# Substitutions in a helical minibinder against a Flavobacteriales NTPase

The starting design was a 78-residue minibinder that laid its third and fourth helices against a short helix and the following loop of its target, an NTPase from Flavobacteriales.

Target sequence: MIYTLTGEIEIGKSSALLKWANKRTDVFGVISPTNEDNKRYFLDINTRESFKMLATEIDDEIITVGRYRFLKAAFKRVNAIIEKEVTSNDSGFILIDELGKLELRSGGLHKSAELAINKTKHNKGQHLILVVRSELLDAILKKYKIVDSECISANQLLEQYIDNVTKVTKEDYQKL

Starting binder: GPHERFLDAIDLAGNIRRLEQAEDPEAEREKIVEEFRAEQERQAREYNLSDKEQVELYRFMRQILAFFRRIVRARLAQ

Here is the predicted structure of the unmutated complex.
């Protein structure tokens, strides 16, 4: 199942994702929390390693979106993490945070999005959570041909909504 | 408009009956999802739909398929 999480500043979005993921053993992917200085960074859910997203003035391998300067190497690293996890796992949850303007132009996390969406379509036990800029949601879903998705909130994650709807179903028992 | 053309091309009542009567309603819904995607692609080409029209049609299709998910969930709860 593909889930979308929208909202630019919902209280505790990254905290809700991490709290939910900490209660499970089958959550993979990368989220984009904000530090004490209001700077976003990438966090690998599986390894718990974090790395910078934003370039400084001295960095030369960058991607520019408006006034923001992103490290090209950070996006390459996320794409490599997701590719490895997609090829290594047939079930559980992949997190991709965030899809926006770069991905509409087939940049940024585009390779990760394509791989994870394709895996989820072809594997019934595989789920995907896409964090998407709210104003770009419809365009992102059209670009990746996602006609079948469910919008969720951070509060629904904390209330274990996903856990309740993805528990073993009659379908799983019928396979046995 | 694009919404009306899409509804005319799909059998909404027939799709609801497929989901209510299917032995595996989730598998049947997945077939309908692919039928919806194929029909959208056909109409986008035949009628030269703009990017805006295609986005709006995708939104309309998601609303219908969300309704179909509720039908499937209701069956599985029985």
């Amino acid at each position: 199942m593909i889930y979308t999480l929208t909202g630019e500043i919902e209280i505790g979005k990254s905290s809700a994702l991490l709290k939910w993921a900490n209660k499970r053993t089958d959550v993979f992917g990368v989220i984009s929390p904000t530090n004490e200085d209001n700077k976003r960074y990438f966090l690998d859910i599986n390894t718990r390693e974090s790395f910078k997203m934003l370039a400084t003035e001295i960095d030369d391998e960058i991607i520019t979106v408006g006034r923001y300067r992103f490290l090209k190497a950070a996006f390459k690293r996320v794409n490599a993490i997701i590719e490895k996890e997609v090829t290594s796992n047939d079930s559980g949850f992949i997190l991709i945070d965030e899809l926006g303007k770069l991905e509409l132009r087939s940049g940024g996390l585009h390779k990760s999005a394509e791989l994870a969406i394709n895996k989820t379509k072809h594997n019934k036990g595989q789920h995907l959570i896409l964090v998407v800029r709210s104003e770009l949601l419809d365009a992102i879903l059209k670009k990746y041909k996602i006609v079948d998705s469910e919008c969720i909130s951070a509060n629904q994650l904390l209330e274990q909504y996903i856990d309740n709807v993805t528990k073993v179903t009659k379908e799983d028992y019928q396979k046995l | 408009g694009p919404h009306e053309r899409f509804l005319d091309a799909i059998d909404l009542a027939g799709n609801i009956r497929r989901l209510e009567q299917a032995e595996d309603p989730e598998a049947e819904r997945e077939k309908i999802v692919e039928e919806f995607r194929a029909e959208q692609e056909r109409q986008a080409r035949e009628y030269n739909l703009s990017d805006k029209e295609q986005v709006e049609l995708y939104r309309f299709m998601r609303q219908i398929l969300a309704f179909f998910r509720r039908i499937v969930r209701a069956r599985l709860a029985q």

All structures and outcomes here were computed from modelled complexes, and none was measured.

Binder helix 4 supplied most of the interface. Its Q54 and V55 rested against target K142, while R59 and R62 formed salt bridges with target D138. Binder Y58 lay along target K142, K145, I146 and V147, and binder M61, R62 and L65 gathered around V147. Farther along, binder R69 paired with target D148, and binder R73 with target E150. From helix 3, R29 and V33 also reached D148.

## V55F+L65M+R69E

V55F+L65M+R69E appeared to leave predicted affinity far below that of the starting design. The candidate could not be placed reliably, so its new contacts are unknown. Binder R69 had bridged to target D148, hydrogen-bonded to the S149 backbone and lain against M1 and E150. A glutamate among those acids would plausibly be repelled, though the bulkier F55 by target K142 and the more flexible M65 by V147 may also have contributed.

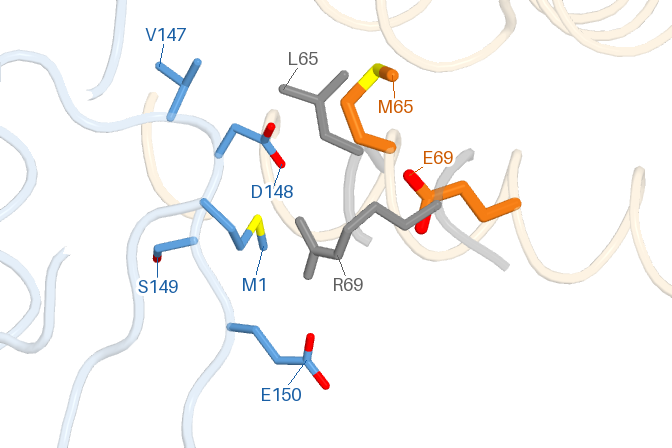
R69E and L65M overlaid on the earlier pose near target V147, D148 and E150, with old side chains gray, new ones orange and target residues blue. These views use one predicted model apiece and draw its polar contacts as dashes; only those that persist from model to model count as bonds in the text.

## R37A+E41K+R69L

For R37A+E41K+R69L, the computed consequence was much weaker binding, with no dependable pose. Binder R37 had sat near the like charge of target K121, and binder E41 had no regular partner. Any relief from removing R37 may have been outweighed at position 69, where leucine could supply neither a salt bridge nor a side-chain hydrogen bond.

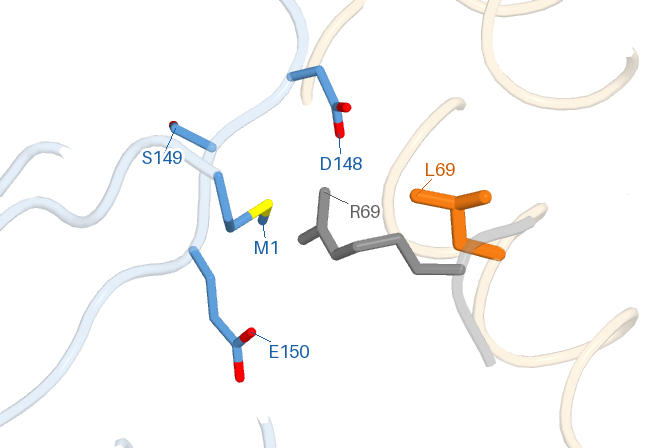
R69L overlaid on the earlier pose beside target M1, D148, S149 and E150.

## V33R+R69N

When V33R+R69N was introduced, predicted binding fell steeply and the binder's position became uncertain. Both original residues had contacted target D148. Asparagine is polar but short and neutral, and an arginine at binder position 33 apparently did not make up for the one lost at 69.

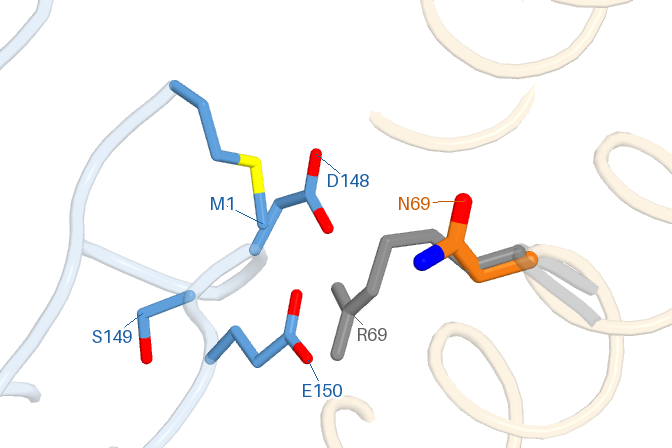
R69N overlaid on the earlier pose beside target M1, D148, S149 and E150.

## Y58W+L76W

Following Y58W+L76W, the binder was expected to bind less tightly, and its placement was unresolved. Binder L76 had made no lasting contact, whereas Y58 had fitted against target K142 and the K145–V147 stretch. The larger indole may have been difficult to accommodate there.

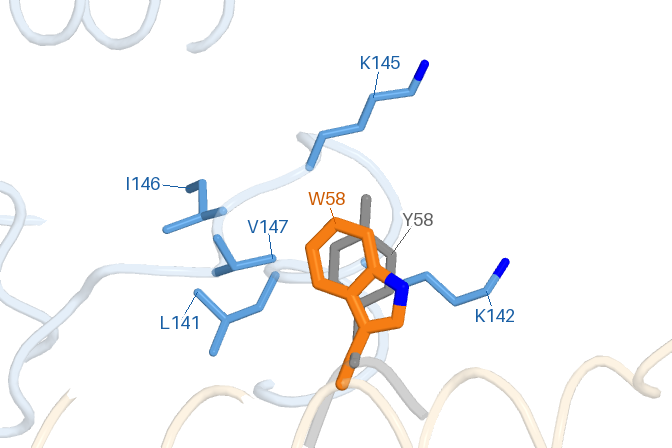
Y58W with target L141, K142, K145, I146 and V147.

## F36M+V55S+L76E

F36M+V55S+L76E seemed to lower predicted affinity, leaving no trustworthy pose. Of these binder residues, only V55 had consistently met the target, at D138 and K142. Serine offers less nonpolar surface to those side chains, although F36M or L76E could have disturbed the binder itself.

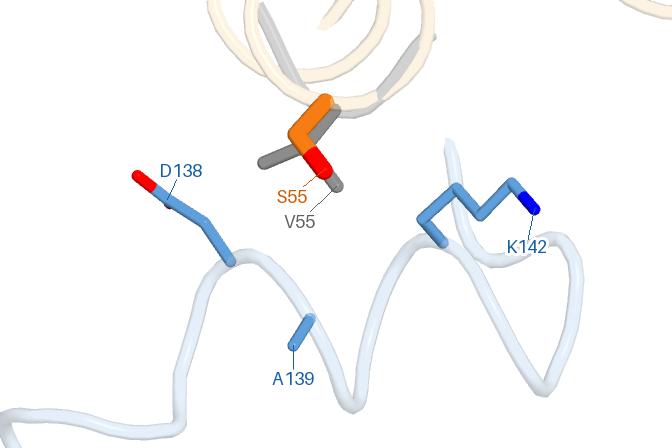
V55S overlaid on the earlier pose near target D138, A139 and K142.

## E30R+R69S

The modelled result of E30R+R69S was a large loss of binding, without a settled pose. Binder E30 had only grazed target K124, so the removal of R69 is the likelier cause. Like glutamate, leucine and asparagine, serine left this position without a positive charge to offer target D148.

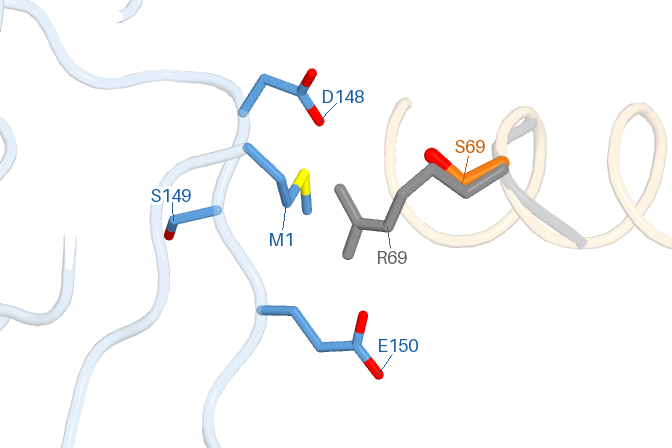
R69S overlaid on the earlier pose beside target M1, D148, S149 and E150.

## D51K+Q54D+R73P

With D51K+Q54D+R73P in place, predicted binding weakened and the complex was poorly defined. Binder D51 and Q54 had both been near target K142, where a new lysine would face a like charge. Proline removed the arginine that had paired with target E150 and could also have distorted helix 4.

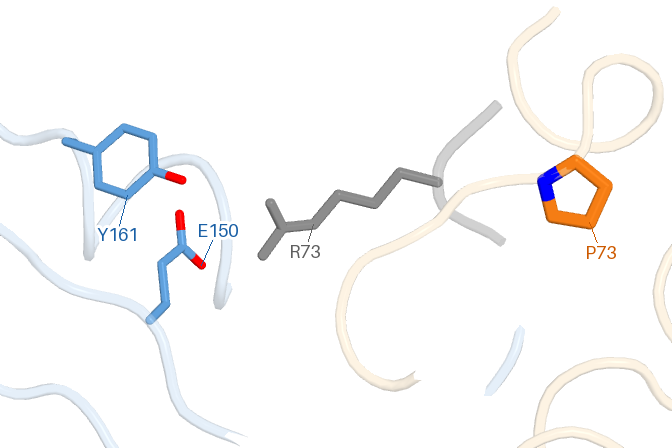
R73P overlaid on the earlier pose with target E150 and Y161.

## R29W+E41R+Y58W

After R29W+E41R+Y58W, the binder was expected to hold the target far less tightly, and no clear pose emerged. Tryptophan could not reproduce binder R29's salt bridge to target D148, and the indole at 58 may again have crowded the loop. Binder E41 had no steady contact to lose. The starting design remained the best design so far.

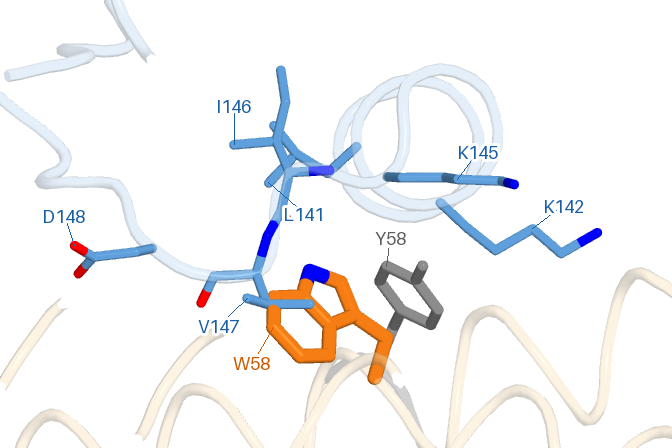
Y58W overlaid on the earlier pose near target L141, K142 and the K145–D148 stretch.

## V55I+Y58F+R69K

V55I+Y58F+R69K appeared to raise predicted affinity greatly, and the candidate became the best design so far. Binder I55 retained valine's contacts with target D138 and K142 and reached A139 as well. Binder F58 stayed against K142, K145 and I146 but exchanged V147 for L141. An extra carbon at 55 and a ring without a hydroxyl may have suited this partly nonpolar surface.

The pose shifted too. Binder V33 moved from target D148 to V147, and binder R37 came against K145 and V147, while binder Q54 and M61 lost their packing against K142 and V147, respectively. K69 kept the positive charge but only brushed D148, so the old R69 contacts were dispensable in this arrangement. The gain cannot be assigned to any single substitution.

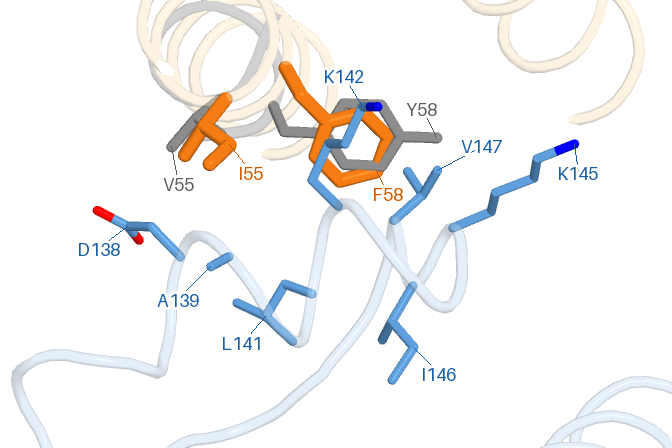
Y58F and V55I against target D138, A139, L141, K142 and the K145–V147 stretch.

## R29Y+R45K+R73A

For R29Y+R45K+R73A, the prediction was much poorer binding than with the best design so far. Binder Y29 still touched and hydrogen-bonded to target D148, but the salt bridge was gone. Positions 45 and 73 had no steady contacts before or after, R73 having by then left target E150. This suggests that the charge at 29 mattered.

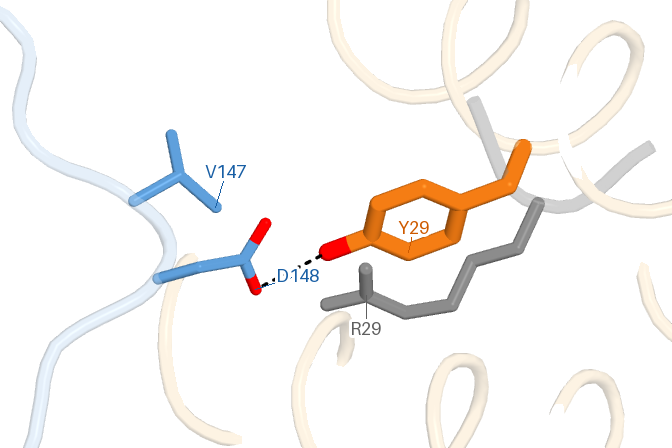
R29Y beside target V147 and D148.

## R37L+D51E

When R37L+D51E was introduced, predicted binding improved, and both substitutions were carried forward. Binder R37 had pressed against target V147 while holding its charge near K145. Leucine kept the V147 contact without that likely repulsion. Binder D51 had lacked a steady partner, but glutamate, one methylene longer, formed a salt bridge with target K142. Either change could have helped.

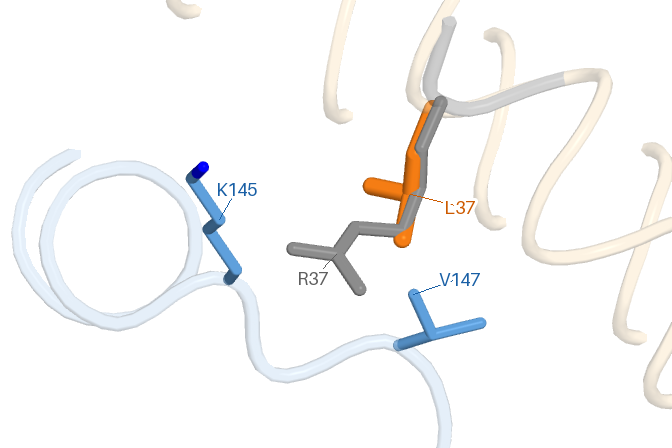
R37L beside target K145 and V147.

## R62G+K69Q

Following R62G+K69Q, the binder was expected to bind less tightly than the best design so far. Binder R62 had lain against target V147 and hydrogen-bonded to the I146 and V147 backbone and to S149, none of which a glycine side chain could do. The binder adopted a different pose, with G62 faintly contacting target N22 and R48, and Q69 resting on T25. R62 had probably helped to hold the binder on the loop, though the charge at 69 was lost as well.

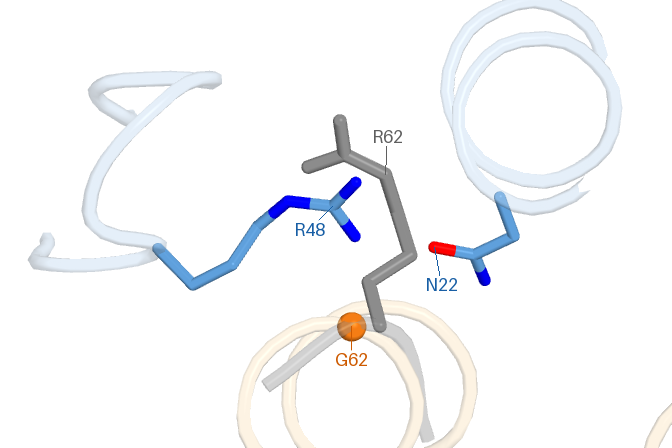
R62G near target N22 and R48, with the old binder overlaid on the new pose.

## F58Y+L65R

F58Y+L65R seemed to reduce predicted affinity sharply, and the binder could not be positioned with confidence. Tyrosine returned a hydroxyl to the ring beside target L141 and I146, while arginine replaced a leucine lying against V147. Both added polarity to a greasy contact, which may explain the loss.

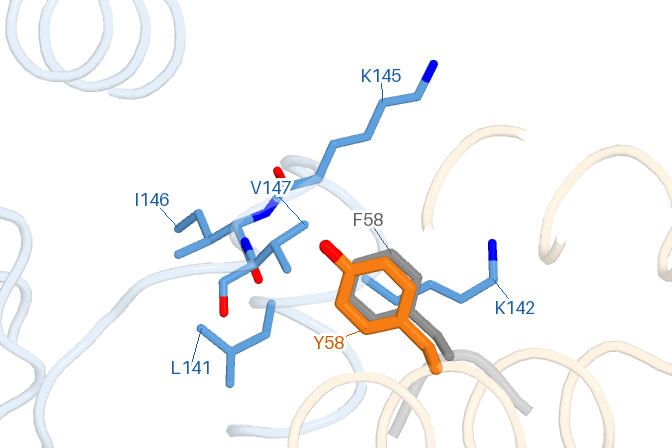
F58Y with target L141, K142, K145, I146 and V147.

## R29A+E41R

The computed effect of R29A+E41R was a large drop in binding. Alanine gave up binder R29's salt bridge to target D148. In the best design so far, binder E41 paired with target K145, and arginine put a like charge there instead. The pose shifted, bringing binder F58 onto V147 and K69 into a salt bridge with D148, while R62 lost its hydrogen bond to the V147 backbone. The new contacts apparently did not compensate.

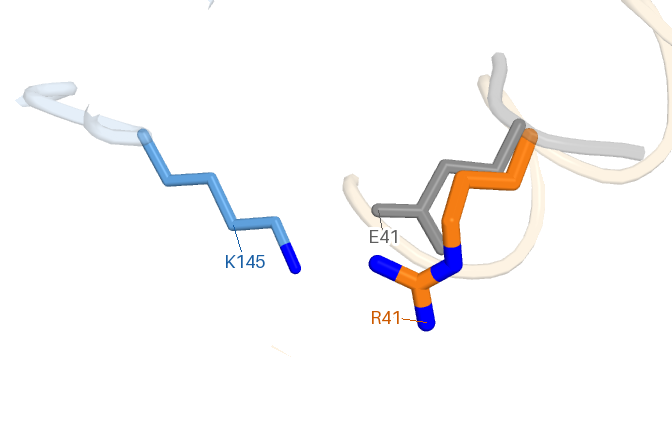
E41R beside target K145.

## E41Y+R59H+L65A

With E41Y+R59H+L65A introduced, predicted binding weakened greatly. Binder Y41 lay against target K145 but could not form glutamate's salt bridge. H59, shorter than arginine and mostly neutral, scarcely reached target D138, and A65 barely met V147. Binder F58 also lost contact with I146. The decline may reflect these losses together.

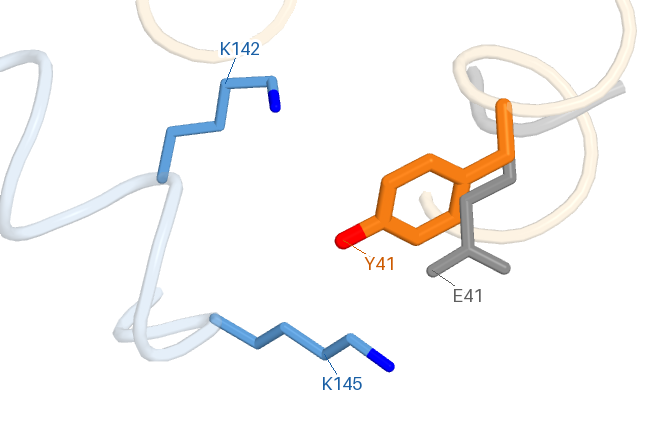
E41Y near target K142 and K145.

## L37Y+E41Q+R59Y

After L37Y+E41Q+R59Y, much weaker binding was expected, and the pose was indeterminate. Binder E41 and R59 lost the charges that had paired them with target K145 and D138, echoing the previous candidate. Tyrosine at 37 may also have been too bulky for leucine's place against target V147.

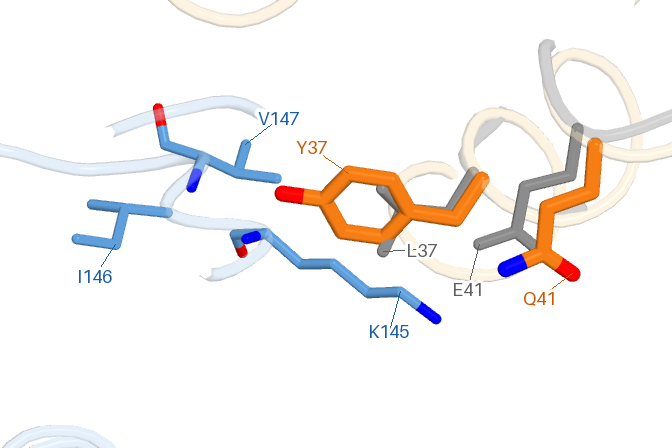
L37Y and E41Q overlaid on the earlier pose near target K145, I146 and V147.

## V33L+E51D+I55V

V33L+E51D+I55V appeared to leave predicted affinity lower. The shorter binder D51 lost the salt bridge to target K142, supporting the idea that reach mattered there. V55 touched the same target residues as isoleucine, so its contacts explain little. Binder L33 stayed on target V147, but L37 lost that contact and R62 lost its backbone hydrogen bonds to I146 and V147, perhaps because the larger leucine displaced its neighbours.

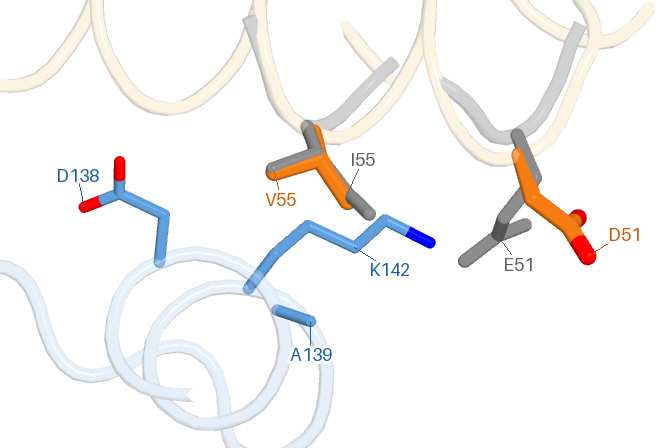
I55V and E51D near target D138, A139 and K142.

## E51L+L65F

For E51L+L65F, the modelled outcome was weaker binding. Binder L51 made only a glancing contact with target K142 in place of the salt bridge. F65 still lay on target V147, but binder L37 and R62 no longer packed against it. As with L33, a larger side chain may have crowded this shared contact.

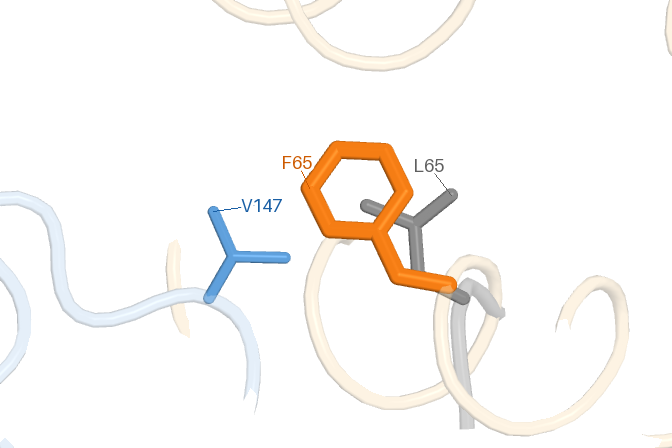
L65F beside target V147.

## The final design

The best design overall carried R37L+D51E+V55I+Y58F+R69K. It was predicted to bind far better than the starting design, with a confidently modelled interface.

Final binder: GPHERFLDAIDLAGNIRRLEQAEDPEAEREKIVEEFLAEQERQAREYNLSEKEQIELFRFMRQILAFFKRIVRARLAQ

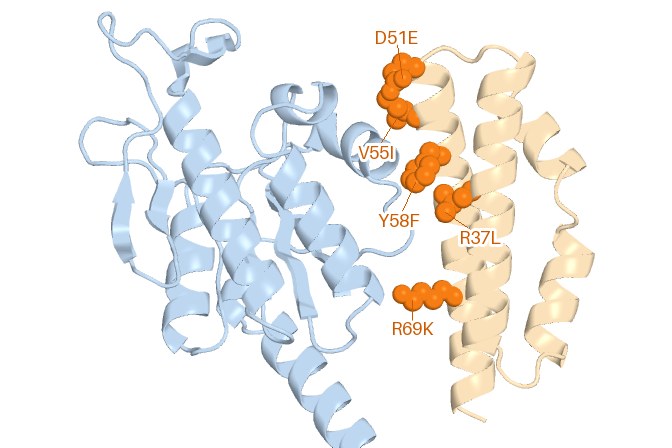
The final complex, with the target pale blue, the binder pale orange and side chains that differ from the start shown as orange spheres.

## What this target wants from a binder

The predictions favored a nonpolar centre of carefully sized side chains. Binder V33, L37 and L65 surrounded target V147, F58 lay against L141, K142, K145 and I146, and I55 covered D138, A139 and K142. Binder R62 added hydrogen bonds to the loop backbone and S149, while Q54 hydrogen-bonded to K142.

Around that centre, they favored complementary charges with enough reach: binder R29 for target D148, R59 for D138, E41 for K145 and E51 for K142. Lysine at 69 made little contact, yet every candidate without a positive charge there fared worse.

The predictions argued against neutralizing or reversing those charges, shortening E51, removing the R62 side chain, placing tryptophan at 58, or making the residues around target V147 bulkier, much smaller or charged. Because every candidate combined substitutions, these preferences for individual positions remain inferences.